Substitutions in a minibinder against the N-acetyltransferase GCN5

Target, a GCN5 N-acetyltransferase from Hyphomicrobiales (possibly one domain of it): MLRLRPPAADEGPALTELCLRSKAVHGYDAAFIEACRAELTVDPARPGAAIMVAEIDGVPAGVAELLFEDGEAELAKLFTEPGLQGRGVGKALLDWARNEAAGRGAPALVLDADPGAAAFYERCGAVLTGRTPSGSIPGRTLPQYRLPLKGVVAP

Starting binder, 66 residues: MPTIAELLKALLKIEDMGEQDFIYRYKKIMRKLFKVNSEVADKIETSSGQREKLMEAARELLKEHQ

This is the structural model for those sequences.
């Protein structure tokens, strides 16, 4: 059974490794994956973050992280365990992220899409809006997307 | 939109942040800088990638854009 729950206080290292394993599915070499560690570190106590864990039958299967600032919501992490893909984990976490951000009044989610994940976000309604640094590889930029949240917000 | 000088000053303010916070802030500032002036943004983004070199590039460009 797929269930969402907050992370435990001591789950940071395990969730960080889940993020790294998920990133590695896209064919990156080990040196590249290790260079991503600082960016992909999960800290359940991080101020300004909302973090959600997806479980399948009590086993962690995915993690999402939202960062909030200045009325904006960034989907900073959305990762699934490679052996548990195709079970609706990514969609469930994205739905959680949309609801959480909307509940806090954000008009959209902003995210940087790894090239291997761009199609997923586009199918979910995300629109390409710009370029952003990769955060891990100098000179590399990623497509930036905006995923509008449900409802009309007048200024 | 913020000016080039305002965005470069914002980059310099994050120099001493912890690694994950630095990466997050750097990305937010650079997204805006890419929209305002992609040439300036590219000069910073392609400078070695070490934090010290990024800050050095931002300081040099600030002299040109104040």
């Amino acid at each position: 059974m797929l269930r969402l729950r907050p992370p435990a206080a001591d789950e940071g290292p395990a969730l960080t490794e889940l993020c790294l394993r998920s990133k590695a599915v896209h064919g990156y070499d080990a040196a590249f994956i290790e260079a991503c560690r600082a960016e992909l570190t999960v800290d359940p106590a991080r101020p300004g973050a909302a973090i959600m864990v997806a479980e399948i039958d009590g086993v962690p299967a995915g993690v999402a992280e939202l960062l909030f600032e200045d009325g904006e919501a960034e989907l900073a992490k959305l990762f699934t365990e490679p052996g548990l893909q195709g079970r609706g984990v990514g969609k469930a976490l994205l739905d959680w992220a949309r609801n959480e951000a909307a509940g806090r009044g954000a008009p959209a989610l902003v995210l940087d899409a790894d090239p291997g994940a761009a199609a997923f976000y586009e199918r979910c309604g995300a629109v390409l809006t710009g370029r952003t640094p990769s955060g891990s590889i100098p000179g590399r930029t990623l497509p930036q997307y905006r995923l509008p949240l449900k409802g009309v917000v007048a200024p | 939109m913020p000016t080039i000088a305002e965005l470069l000053k914002a980059l310099l303010k994050i120099e001493d942040m912890g690694e994950q916070d630095f990466i997050y802030r750097y990305k937010k500032i650079m997204r805006k800088l890419f929209k305002v002036n992609s040439e300036v943004a590219d000069k910073i983004e392609t400078s070695s990638g070490q934090r010290e070199k990024l800050m050095e590039a931002a300081r040099e460009l600030l002299k040109e854009h104040q």

The target site includes helical residues A38 to L40, loop residue R46, and strands bearing the acidic E65, E69, E74 and D112 beside L67, A76 and K77. It also takes in R131 to T141, mostly a loop rich in proline, serine and glycine. All structures and binding changes here are a model's predictions, not observations. Each mutant is built on the current lead and compared with it, and every substitution is in the binder. The first lead is the starting design, which the model cannot place reliably on the target.

1. E19D and Q20H alter the binder's second helix and D42E its third, where no contacts can yet be assigned. What is the expected affinity change? Result: A predicted decrease. The mutant has no dependable placement either, so contacts offer no explanation. The starting design stays.

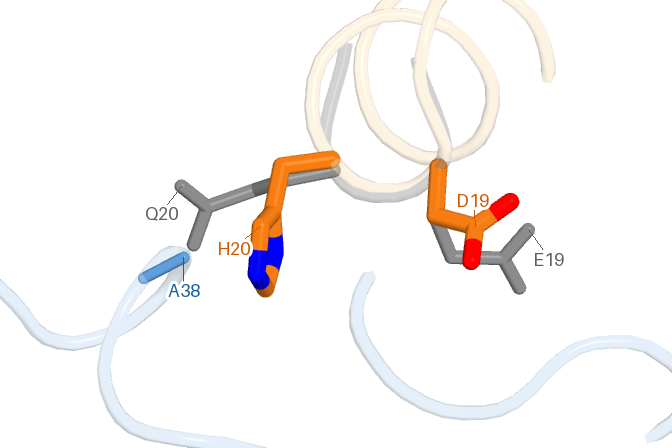
Q20H and E19D near target A38, with the old binder overlaid on the new pose; old side chains are gray, new ones orange and target residues blue. In every panel, a dashed line is a polar contact in that particular model; the text follows the consensus of the predictions, so the two can differ.

2. E45G removes an acidic side chain, with no assignable contacts, from the third helix. Does it bring stronger predicted binding? Result: Yes, and the mutant becomes the current lead. The binder now has a defined pose, in which G45 forms a backbone-to-backbone hydrogen bond with target G139. Having no side chain probably lets glycine bring the two main chains close enough.

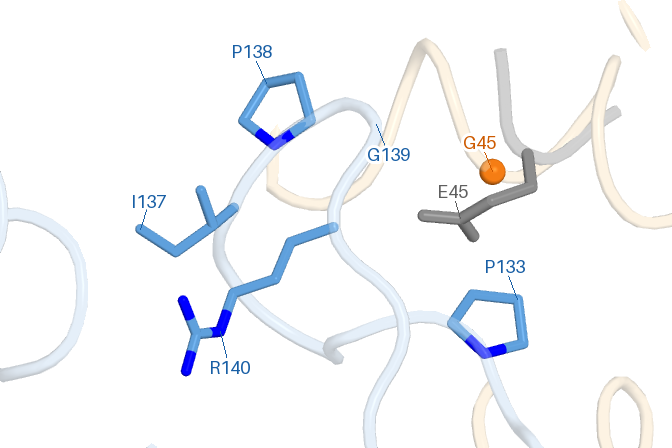
E45G beside target P133 and I137 to R140.

3. E19K reverses the charge of a residue that rests against target A38. Does predicted binding survive intact? Result: No, it weakens greatly, and the pose becomes uncertain. Glutamate is clearly preferred to lysine, though a contact with alanine does not explain why.

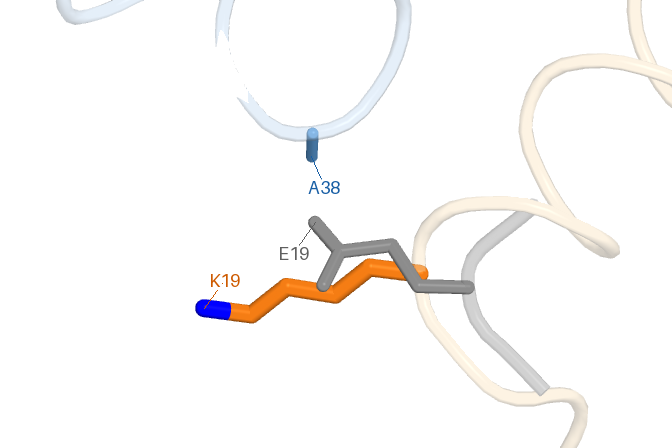
E19K next to target A38.

4. Q20K, Y26N and M30L all fall in the second helix. Q20 hydrogen-bonds to the backbone of target A38 and E39 and to R46, while Y26 lies against target G135 and M30 against P133. How is affinity expected to change? Result: A large predicted decrease, with no reliable pose. Lysine cannot accept hydrogen bonds as glutamine does and may be repelled by target R46, but any of the three could be responsible.

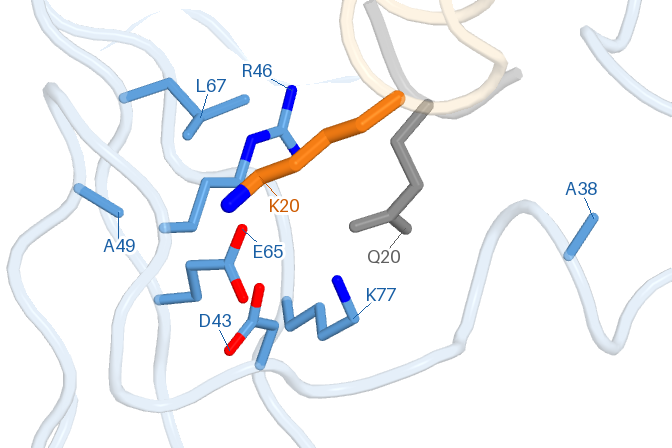
Q20K overlaid on the lead's pose, near target A38, R46, E65 and K77.

5. E19L, K27M and F34V introduce aliphatic side chains. E19 touches target A38, K27 forms salt bridges with target E39, E74 and D112, and F34 lies across target R131, T132, P133 and T141. Is binding predicted to beat the lead's? Result: No, it is far weaker, and the binder loses its defined position. Methionine cannot pair with carboxylates and valine covers less than phenylalanine, both plausible contributors.

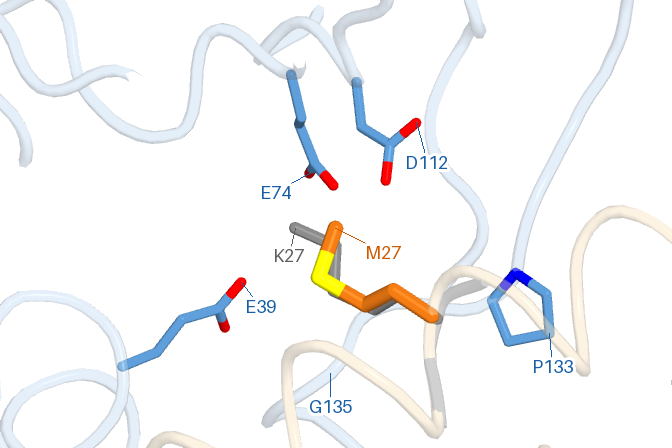
K27M overlaid on the lead's pose, among target E39, E74 and D112.

6. Q20H, F34E and S48V change the glutamine bonded to target A38, E39 and R46, the ring over target R131 to P133, and a loop serine hydrogen-bonded to the backbone of target S134. Does modelled binding hold up? Result: No, it falls steeply and no pose is trustworthy. Valine lacks serine's hydroxyl, and glutamate puts charge where a nonpolar ring lay, but these likely costs cannot be separated.

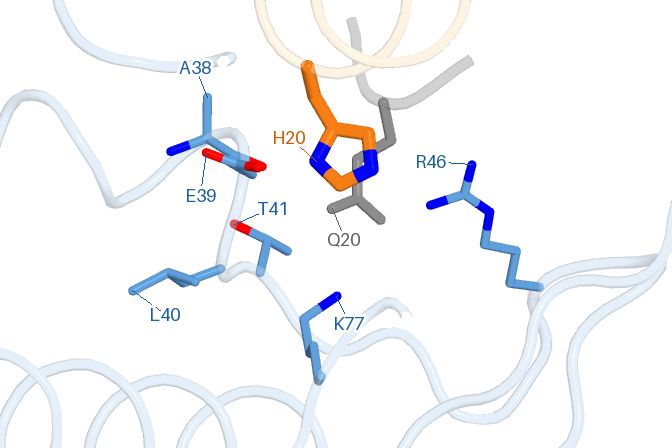
Q20H near target A38 to T41, R46 and K77.

7. F34L alone changes the ring that covers target R131, T132, P133 and T141. What happens to expected affinity? Result: It decreases, and the placement becomes doubtful. Leucine is also hydrophobic, so shape seems to matter: a flat ring probably fits this proline-containing surface better than a branched chain.

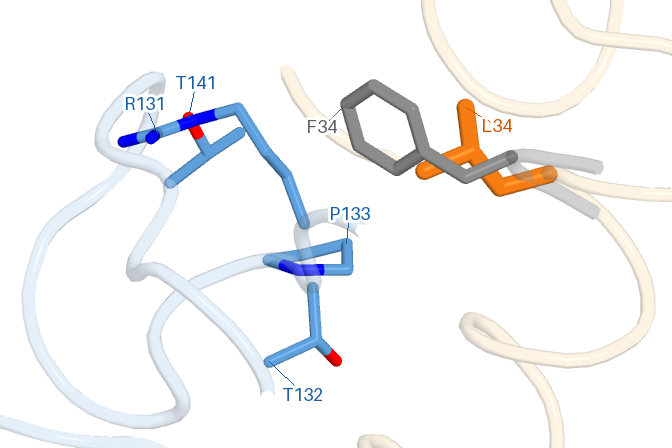
F34L beside target R131, T132, P133 and T141.

8. Y26L replaces the tyrosine lying against target G135. Does it strengthen predicted binding? Result: No, binding weakens sharply, leaving no settled pose. Glycine exposes the target's backbone, which a ring can probably cover as neither leucine nor the earlier asparagine can.

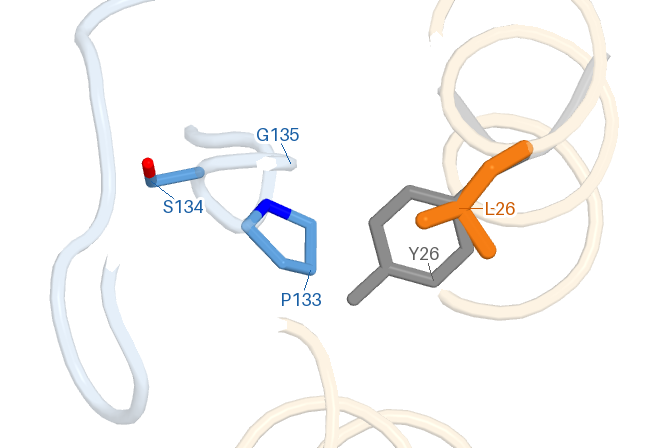
Y26L beside target P133, S134 and G135.

9. K27L, R31L and D42F remove three charges. K27 pairs with target E39, E74 and D112, R31 with target E74 and D112, and D42 with target R131. Is binding expected to survive? Result: No, the predicted loss is large, and the model cannot position the mutant. Leaving the target's acidic cluster without positive partners is a likely cause, though no substitution is tested alone.

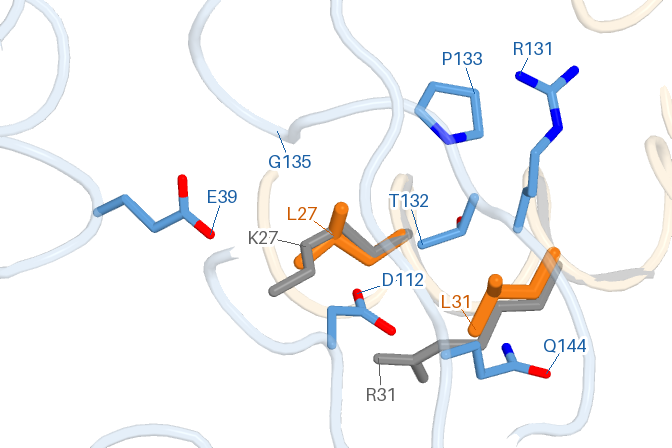
K27L and R31L overlaid on the lead's pose, near target E39, D112 and Q144.

10. R25Q, F34Y and T46Q come together. R25 forms a salt bridge with target E69, F34 covers target R131 to P133 and T141, and T46 only grazes target P138 and G139. What is the expected affinity change? Result: A predicted increase, and all three enter the current lead. Q25 hydrogen-bonds to target E69, Y34 still covers R131 to P133, and Q46 stays peripheral. Binder D42 loses its salt bridge with target R131, so neither that pairing nor the one at position 25 appears essential. The contacts do not reveal which substitution helps.

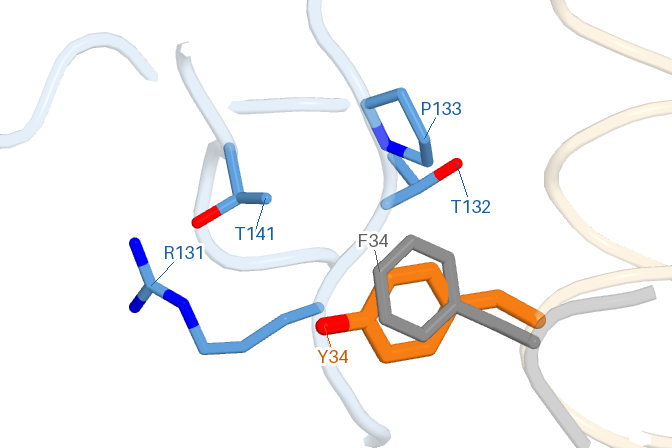
F34Y beside target R131, T132, P133 and T141.

11. K13R exchanges a first-helix lysine that has no lasting contact with the target. Does predicted binding improve? Result: No, it about matches that of the lead, which is retained. Arginine makes no lasting contact either, as might be expected of a conservative change away from the interface.

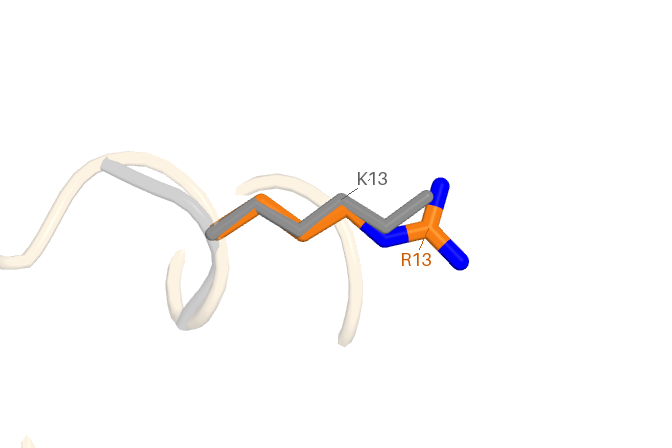
K13R, with no target residue near enough to draw.

12. K27E, K28I and G45A alter the lysine paired with target E39 and E74, the lysine paired with target E69, and the glycine bonded to target G139. Does modelled binding come through intact? Result: No, it drops heavily, with no credible pose. Glutamate probably repels the acidic cluster, isoleucine cannot form a salt bridge, and even a methyl group may crowd the backbone contact. Their shares are unknown.

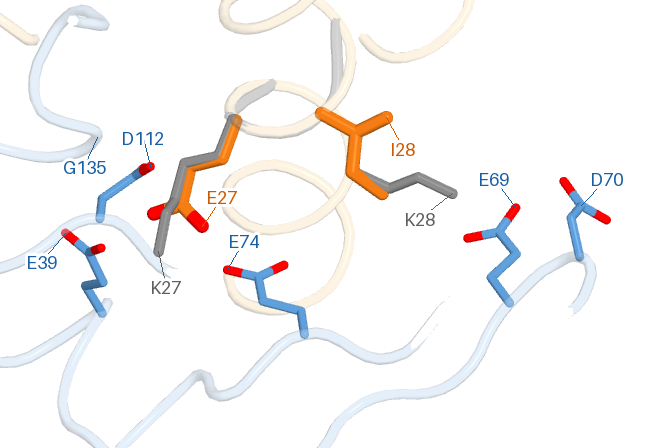
K27E and K28I overlaid on the lead's pose, near target E39, E69, E74 and D112.

13. Q25H, Y34E and G45I change the binder's contacts with target E69, R131 to P133, and G139, respectively. Which way is affinity expected to move? Result: Far downward, and the predicted placement is unreliable. The ring at 34 is gone, and isoleucine may hold the two backbones apart. That would fit glycine's advantage over glutamate at 45, although this mutant cannot isolate the effect.

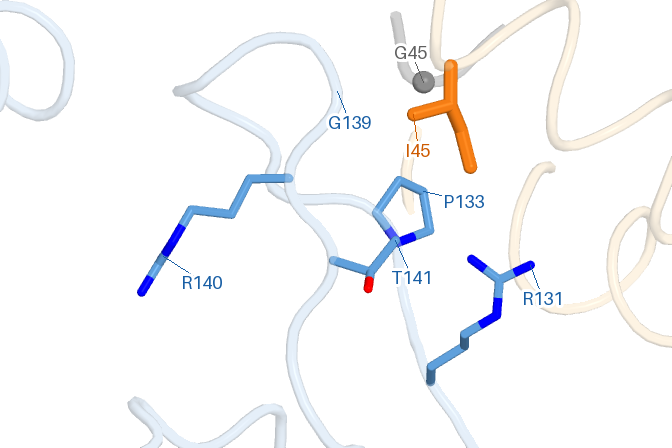
G45I near target R131, P133 and G139 to T141.

14. I23L, R31F and S48Y come next. I23 sits against target A38 and E39, R31 pairs with target E74 and D112 while touching V110, T132 and Q144, and S48 bonds to the backbone of target S134. Is stronger binding predicted? Result: No, much weaker, and the pose is undetermined. Phenylalanine offers bulk without arginine's charge, and tyrosine is probably too long to copy serine's hydrogen bond. A cost from I23L cannot be excluded.

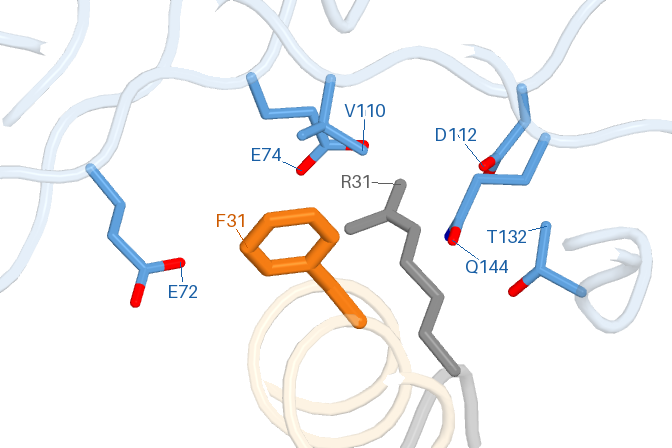
R31F among target E74, V110, D112, T132 and Q144.

15. M17L, S47F and Q50I replace two residues with no persistent target contact and, at 50, a loop residue touching target P138. Does predicted binding survive intact? Result: Yes, and it improves greatly, so all three join the current lead. I50 rests against target P138, plausibly a better nonpolar match for proline, while L17 and F47 still make no persistent contact. Elsewhere, binder Y24 leaves target E74, touches R46 and A76, and hydrogen-bonds to E65. The gain may partly reflect this reseating and cannot be credited to one substitution.

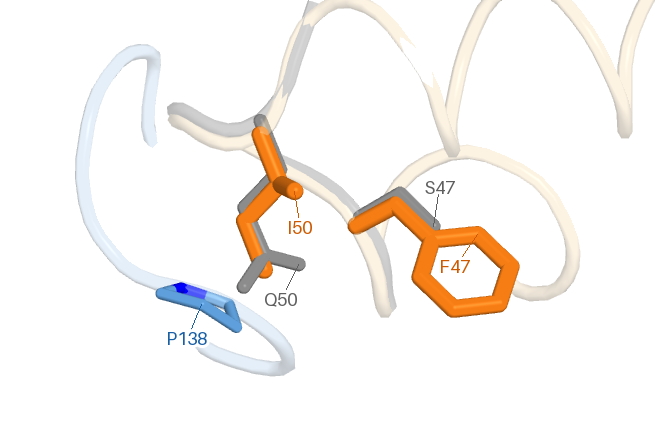
Q50I and S47F, with target P138.

16. Q25Y, Y34W and S48M enlarge the residues that meet target E69, the R131 to P133 stretch with T141, and the S134 backbone. What affinity change is expected? Result: A large predicted decrease, without a convincing pose. Methionine gives up serine's hydroxyl and the larger rings may not fit, but the cause remains unresolved.

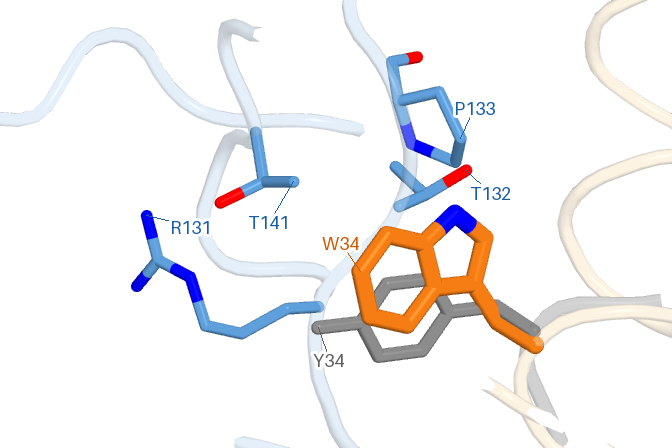
Y34W beside target R131, T132, P133 and T141.

17. Q46F replaces a third-helix residue that just brushes target P138 and G139. Does it bring tighter predicted binding? Result: No, binding is far weaker and the binder's position becomes unclear. Such slight contacts do not explain the loss. Both threonine and glutamine allow a defined pose, so a bulky nonpolar ring may disturb the neighboring G45 hydrogen bond.

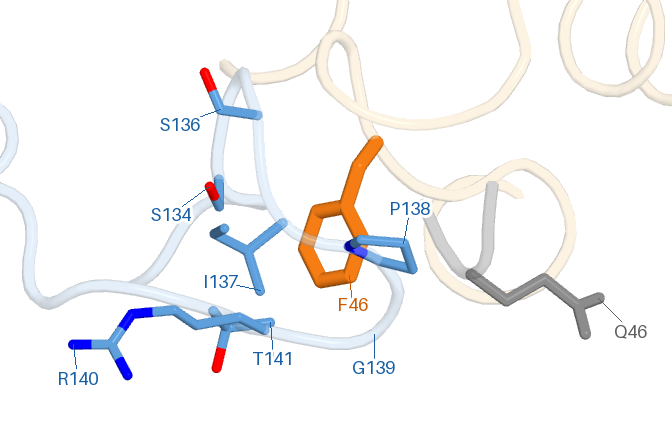
Q46F overlaid on the lead's pose, near target S134 and S136 to T141.

18. D16G, Y24F and Q25R come together. D16 has no regular target contact, Y24 touches target R46, L67 and A76 and hydrogen-bonds to E65 and K77, and Q25 bonds to target E69. Is predicted binding preserved? Result: No, it weakens greatly, although a pose remains. F24 lacks both hydrogen bonds and shifts to target L67, E69 and E74, while G16 still makes no regular contact. R25 and K27 gain salt bridges with target E69 and D112, respectively. Binder Q20 gains a backbone hydrogen bond with target R46 but loses those to E39 and T41, and I23 leaves target G135. The missing tyrosine hydroxyl is a plausible cause, though not isolated, and the added salt bridges do not compensate.

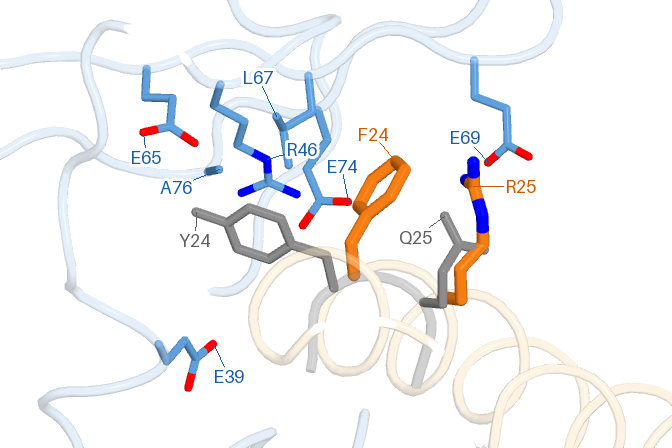
Y24F and Q25R among target R46, E65, L67, E69, E74 and A76.

The best design overall is mutant 15, carrying M17L, R25Q, F34Y, E45G, T46Q, S47F and Q50I. It has a confidently modelled interface and is predicted to bind far better than the start.

Final binder: MPTIAELLKALLKIEDLGEQDFIYQYKKIMRKLYKVNSEVADKIGQFSGIREKLMEAARELLKEHQ

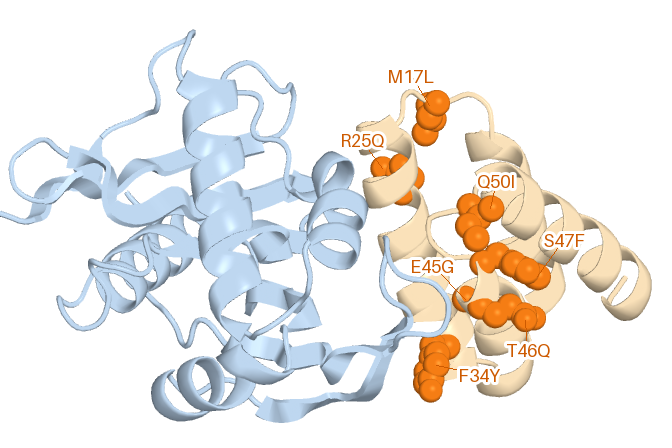
The final complex, with the target pale blue, the binder pale orange and side chains that differ from the start as orange spheres.

The predictions favor a binder whose second helix carries most of the interface. Its K27, K28 and R31 supply positive charge to target E39, E69, E74 and D112. Neutral polar Q20 and Q25 hydrogen-bond to the target's backbone near A38 and to E69, respectively, and D21 pairs with target R46. Y24 offers a ring to target L67 and A76 and a hydroxyl to E65 and K77. Along the target's loop, the predictions favor tyrosine at binder position 26, phenylalanine or tyrosine at 34, and glycine at 45, accompanied by M30 against target P133, a small hydroxyl at 48 for the S134 backbone, and nonpolar I50 against P138.

The clearest things to avoid, each predicted to weaken binding on its own, are lysine at binder position 19, leucine at 26 or 34, and phenylalanine at 46. With less certainty, since they come from combined substitutions, the predictions also disfavor replacing Q20, removing the positive charges at 27, 28 and 31, dropping the hydroxyl at 24, and enlarging 48.